Editing a minibinder against a STAS-like domain protein

The target was a STAS-like domain-containing protein from Rhodanobacteraceae, possibly a single domain of it. The binder was a 66-residue miniprotein with three helices.

Target sequence: MTSNFTINIAQDFSDVPSGRFPEDGPFNGQLFRERFLVPVLKRSEVVDVVLDNAEGYGSSFLEEAFAGLVRVNHFKKDFLKKHLHLMAKTVVARHYKSVIEGLIEKAKPDSSVTSQSRSE

Starting binder: DDIDVSGWSNSEIVELIWRLAREGRDLDLARRLVEELRRRARSRGLRIIMAVLLRMIERAERRAAQ

Backbone model:
């Protein structure tokens, strides 16, 4: 490990991430996005996200954690293609990688209505 | 001490702490459970989650002291 920041979701966060917001549970998509992904991405660094070995990923978790990068944090899709690397070896993990890529591709920046809590 | 969580996963313990802190109940227990997590694992991700949980507990304690 000599250059990229690595996050292993199953090991570093949860093997069953689920829920969108803190109200839904502790291993929610907003927490993962804001405390694990955004700090690295705002430094314009590359983050390798390992998807293998989780029991599963809730759909609301995936949308909030990854599509939220575009929708809430306004990262550009081309920027994410270069800095957010989804690592997947197993067939199941490659499926989730494809799902996440689709969510990011379809995402659009919010008009700052839904997740406005970013003003903290 | 009061609750035997030795057979619980870290995720189950985290969820209990989260619930206690949100409800403002049994905050001494919530703190003891954070210490149990500290003994079990020291990963960066768990450390971040524990810090968030401790903040929630502290906020709940301040509300109870008013």
């Amino acid at each position: 490990m000599t250059s990229n920041f690595t996050i292993n979701i199953a090991q570093d966060f949860s093997d069953v991430p689920s829920g969108r917001f803190p109200e839904d549970g502790p291993f929610n998509g907003q927490l993962f996005r804001e405390r694990f992904l955004v700090p690295v991405l705002k430094r314009s660094e590359v983050v390798d996200v390992v998807l293998d070995n989780a029991e599963g990923y809730g759909s609301s978790f995936l949308e909030e954690a990854f599509a939220g990068l575009v929708r809430v944090n306004h990262f550009k899709k081309d920027f994410l293609k270069k800095h957010l690397h989804l690592m997947a070896k197993t067939v199941v993990a490659r499926h989730y990688k494809s799902v996440i890529e689709g969510l990011i591709e379809k995402a659009k920046p919010d008009s700052s209505v839904t997740s406005q809590s970013r003003s903290e | 001490d009061d609750i035997d969580v030795s057979g619980w996963s870290n995720s189950e313990i985290v969820e209990l702490i989260w619930r206690l802190a949100r409800e403002g109940r049994d905050l001494d227990l919530a703190r003891r459970l954070v210490e149990e997590l500290r003994r079990r694992a020291r990963s960066r991700g768990l450390r971040i989650i524990m810090a968030v949980l401790l903040r929630m507990i502290e906020r709940a304690e301040r509300r109870a002291a008013q």

The target site comprised helical residues D12, F13, P22, E23, D24, L31, R35 and F36, and loop residues S14, D15, V16, S18, G25, P26 and F27. The structures and outcomes below are model predictions, unverified by experiment. Each mutant was compared with the baseline, the best design up to that point. The first baseline was the starting binder, which could not be placed reliably on the target.

Once G45Y was made, the predicted interaction with the target was strengthened. Glycine offered no side chain at this spot in binder helix 3. Tyrosine lay against target F5, I7, D12 and F36 and hydrogen-bonded to the backbone of T6. A large ring on this mostly nonpolar patch probably anchored the previously unsettled binder. This mutant became the baseline.

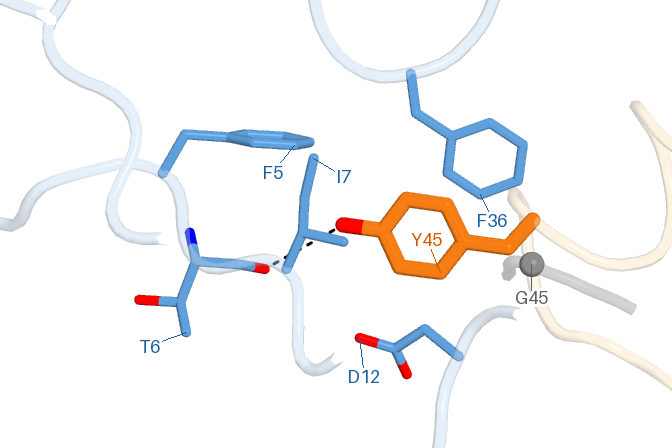
G45Y with target F5, T6, I7, D12 and F36, with the old side chain in gray, the new one in orange and target residues in blue. These views use one predicted model apiece and draw its polar contacts as dashes; the text goes by what most predictions agree on, which may be fewer bonds.

All told, the E23A mutant was predicted to bind more weakly. Binder E23, in helix 1, had made no lasting contact with the target, yet with alanine the binding mode became uncertain. The contacts did not explain this, and the edit was dropped.

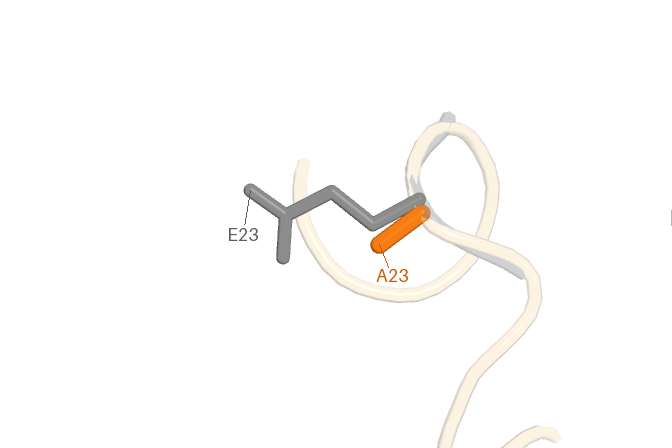
E23A laid onto the earlier design's pose, with no target residue close enough to draw.

My read on E15T/Y45L was a probable loss in predicted affinity. Binder E15, in helix 1, had rested on target P26 and F27, while Y45 had supplied its ring and hydrogen bond. The mutant had no dependable placement. Threonine is shorter than glutamate and less suited to a helix, and leucine lacks tyrosine's hydroxyl, so either edit could have been responsible. Neither was kept.

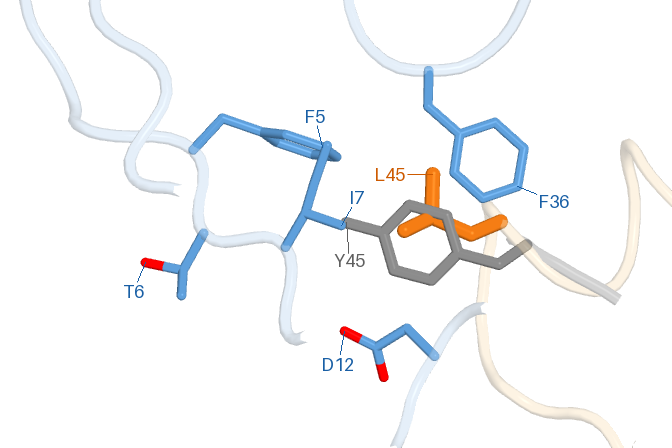
Y45L with target F5, T6, I7, D12 and F36.

The binder bearing S11R/D28P/A41D outperformed the baseline in the model. In helix 1, S11 had touched only target F27. Arginine kept that contact, reached V16 and formed a salt bridge with D15, although binder E15 loosened its hold on P26. Positions 28, in helix 2, and 41, in a loop, stayed clear of the target. Arginine's long stem and positive tip suited this mix of nonpolar and acidic residues, making it the likeliest cause, though it was not tested alone. All three edits were carried forward.

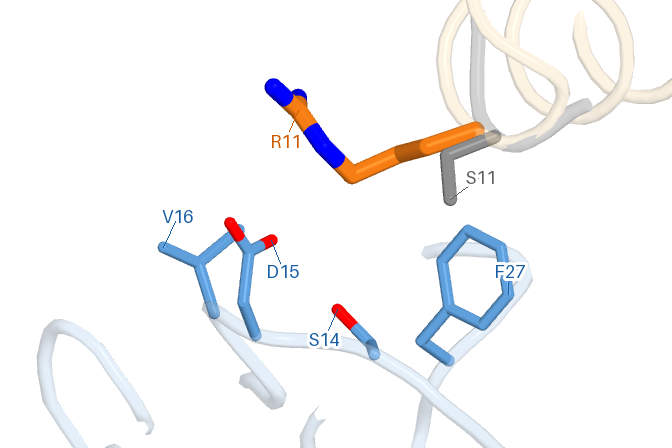
S11R with target S14, D15, V16 and F27.

With R22V/R44M/R55A in place, the predicted interaction stayed about the same. Valine gave up the faint contact between binder R22, in helix 1, and target E23. In helix 3, methionine leaned on target F5 as R44 had, and alanine removed a positive charge lying near target R35. Binder Y45 also lost touch with I7. Relief of repulsion may have offset these small losses, or none of it mattered much. The baseline stood.

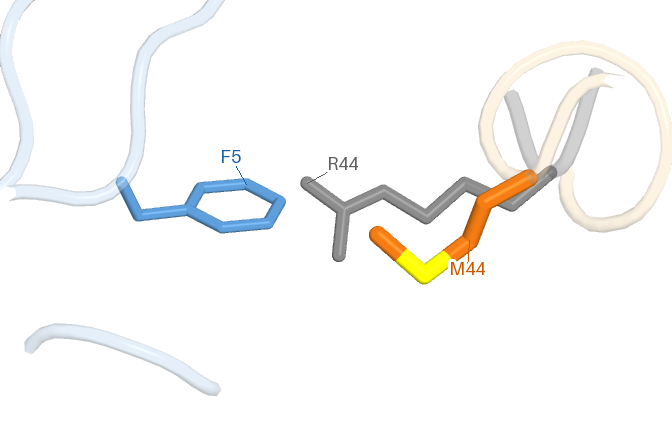
R44M with target F5.

Overall, the R11K/I48L mutant was predicted to bind far more weakly. Binder R11 had paired with target D15 and touched V16 and F27, and I48, in helix 3, had sat against R35 and F36. Afterward, the model could not settle on a complex. Lysine keeps the charge but lacks arginine's broad hydrogen-bonding head, and leucine branches differently from isoleucine. Shape may have mattered at either position. Both edits were discarded.

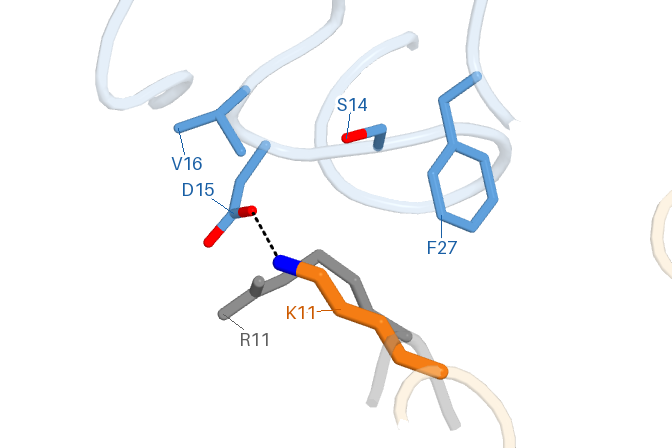
R11K with target S14, D15, V16 and F27.

I read E15W/R22M as a probable gain in predicted affinity. Binder E15 had only grazed target P26 and F27, whereas tryptophan covered both and G25 too. Methionine turned R22's glancing contact with target E23 into a steady one. Binder R11 also gained contact with S14 and a hydrogen bond to the F13 backbone. A broad ring suits a surface of glycine, proline and phenylalanine, though methionine may have shared the credit. This became the baseline.

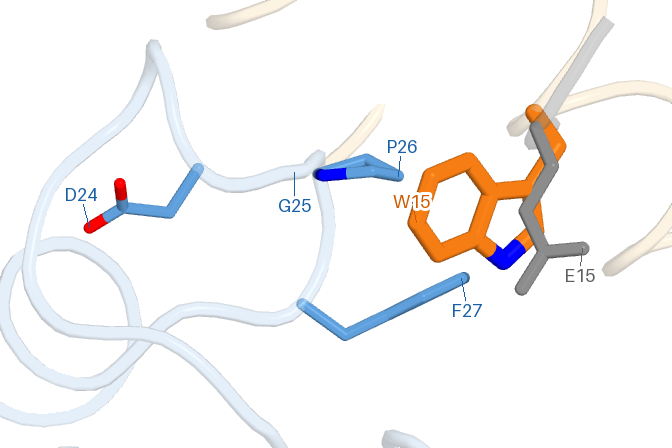
E15W with target D24, G25, P26 and F27.

The binder carrying S9T/Y45G was predicted to outperform the baseline. Loop position 9 made no steady contact with either side chain. Returning to glycine at 45 gave up the T6 hydrogen bond and the packing against target I7, leaving only a brush with D12 and F36. Meanwhile, binder R11 traded hydrogen bonds to the backbone of target A10, Q11 and F13 for a renewed salt bridge with D15, and binder I49 gained contact with F13. Tyrosine had helped earlier, but with helix 1 better anchored, removing it may have let the binder seat more favorably. S9T could also have contributed, and both edits were kept.

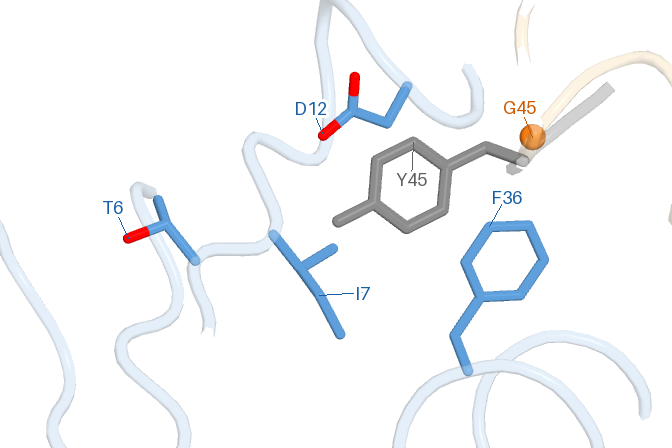
Y45G with target T6, I7, D12 and F36.

Once L46P/I49F/R55A was introduced, the modelled interaction was severely undermined. In helix 3, L46 had skimmed target D12, I49 had nestled against F13 and F27, and R55 had lain near R35. No reliable complex remained. Proline may have distorted the helix, and phenylalanine may have crowded the target's rings. R55A was a weaker suspect, having appeared earlier in a neutral mutant. The baseline was retained.

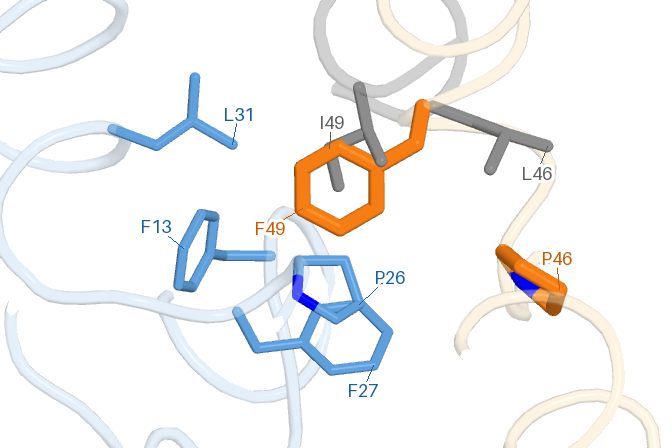
I49F and L46P with target F13, P26, F27 and L31.

Taken together, R11S/I48L/R55W gave much weaker predicted binding. The binder lost its defined position, and with it the contacts of R11 with target D15 and F27 and of I48 with R35 and F36. Serine cannot form a salt bridge, and tryptophan replaced a repulsive charge near R35 with considerable bulk. I48L had now featured in two steep declines, but always alongside a change at 11, so its share was unknown. Nothing was kept.

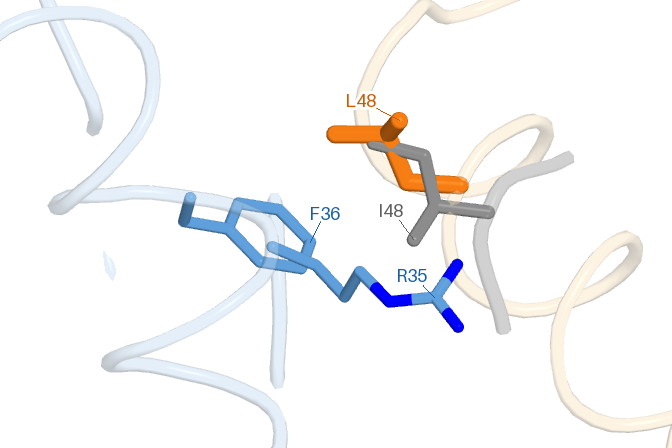
I48L with target R35 and F36.

My reading of W8M/A64N was probably no real difference in predicted affinity. Neither binder position, 8 in a loop or 64 near the end of helix 3, engaged the target before or after, which fitted the outcome. The baseline stayed.

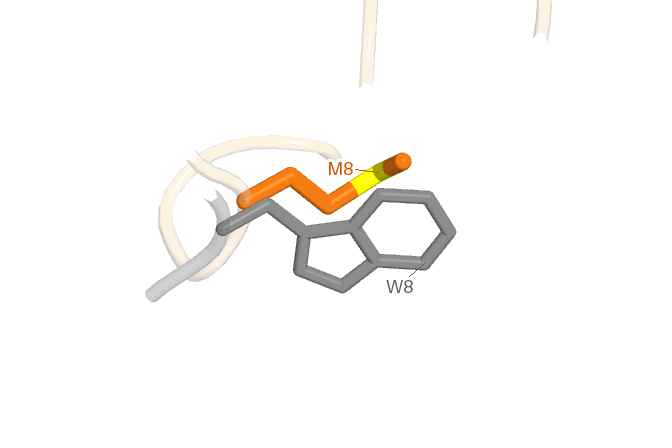
W8M, with no target residue close enough to draw.

The binder bearing L33N/E35A fell far below the baseline in the model. Neither helix 2 residue had been in steady contact with the target, yet the mutant could not be placed with confidence. Interface contacts offered no explanation. Swapping leucine for polar asparagine, a poor helix former, may have weakened the binder's own fold. Both edits were dropped.

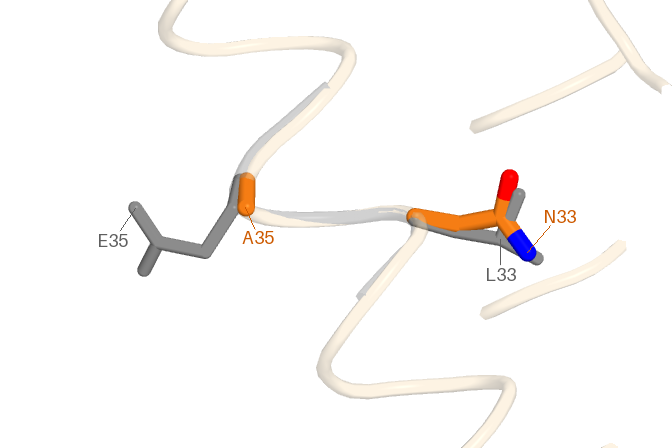
L33N and E35A laid onto the earlier design's pose, with no target residue close enough to draw.

After W15K/R55Q, the predicted interaction was greatly weakened. Lysine kept only F27 of the target stretch from G25 to F27 that tryptophan had covered. Binder W18 also lost target D24, and binder M22 lost target E23. Glutamine removed the like charge beside R35 but made no steady contact. The losses ran along helix 1, suggesting that the ring at 15 had helped hold its neighbors down. The baseline was unchanged.

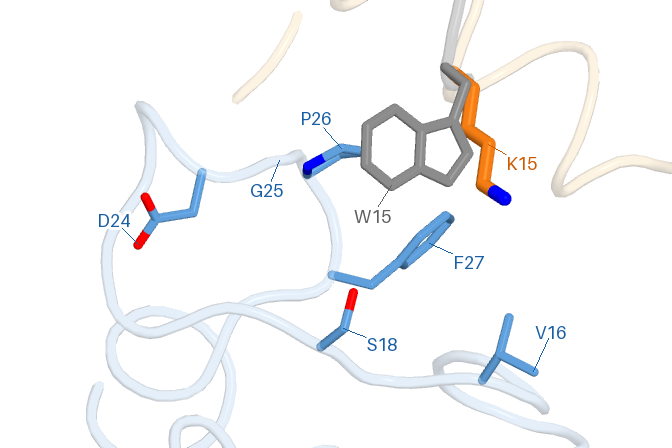
W15K with target V16, S18, D24, G25, P26 and F27.

All told, the L46T/I48S/I49P mutant was expected to bind far more weakly. L46 had been marginal at target D12, but the isoleucines had covered R35, F36, F13 and F27. The mutant found no convincing placement. Polar side chains and a proline probably both stripped nonpolar surface from helix 3 and disturbed its backbone. It was set aside.

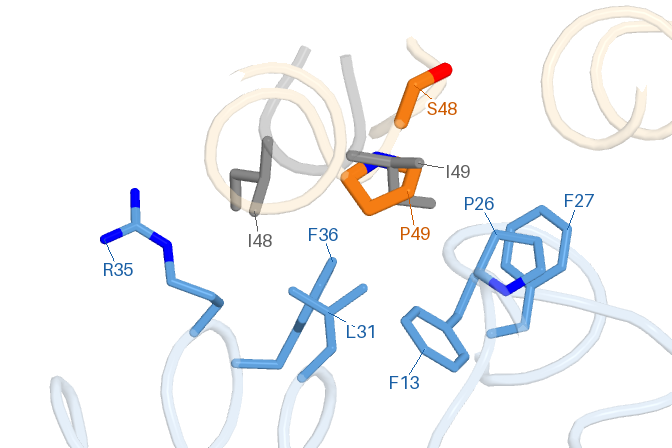
I49P and I48S with target F13, P26, F27, L31, R35 and F36.

My read on R11Y/V52T was a likely loss in predicted affinity. Tyrosine still touched target F27 but could not make arginine's salt bridge with D15. Threonine, in helix 3, still met target L31 as valine had, but brought a hydroxyl to a nonpolar contact. Either change could have been costly, and neither was kept.

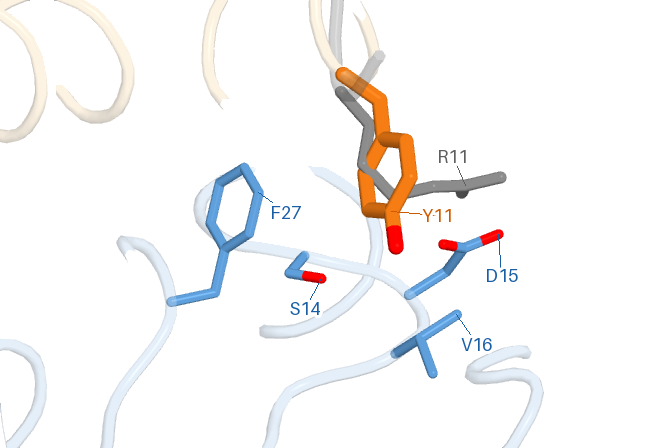
R11Y with target S14, D15, V16 and F27.

The binder bearing I3V was predicted to perform like the baseline. This loop residue had no regular contact with the target as isoleucine or valine, so losing a methyl group plausibly changed little. The edit was not adopted.

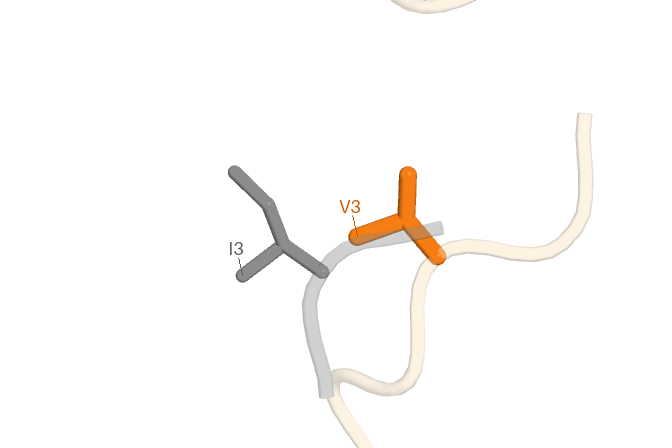
I3V, with no target residue close enough to draw.

The best design was therefore the baseline established by S9T/Y45G. It differed from the start by S9T/S11R/E15W/R22M/D28P/A41D, with position 45 back at glycine. Its predicted binding was far better than the starting binder's, and its interface was modelled with confidence.

Final binder: DDIDVSGWTNREIVWLIWRLAMEGRDLPLARRLVEELRRRDRSRGLRIIMAVLLRMIERAERRAAQ

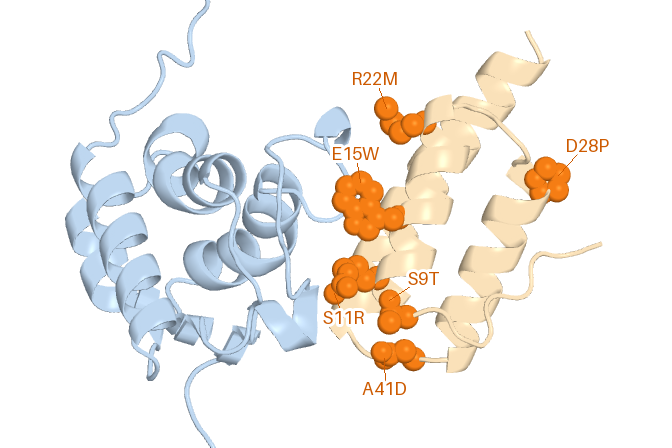
The whole final complex, with the target in pale blue, the binder in pale orange and side chains that differ from the start as orange spheres.

The predictions favored an interface built from binder helices 1 and 3. On helix 1, they favored arginine at 11 to pair with target D15 while leaning on F27, and a broad aromatic at 15 over G25, P26 and F27. Binder V14 added nonpolar contact with P26 and F27, and M22 met target E23. W18 spanned target E23 to P26 and hydrogen-bonded to the P22 backbone, although neither it nor V14 was varied.

On helix 3, the predictions favored branched nonpolar side chains: I48 against target R35 and F36, I49 against F13 and F27, and V52 against L31. Tyrosine at 45 helped the unanchored binder but was dispensable later. Binder R55 remained near target R35, yet no mutant that replaced it came out ahead.

The models argued against replacing R11 or W15, putting proline or polar residues on the contact face of helix 3, or swapping the isoleucines even for other nonpolar residues, though these lessons came from combined edits. They also called for care away from the interface, where binder E23A and L33N/E35A both lowered predicted binding.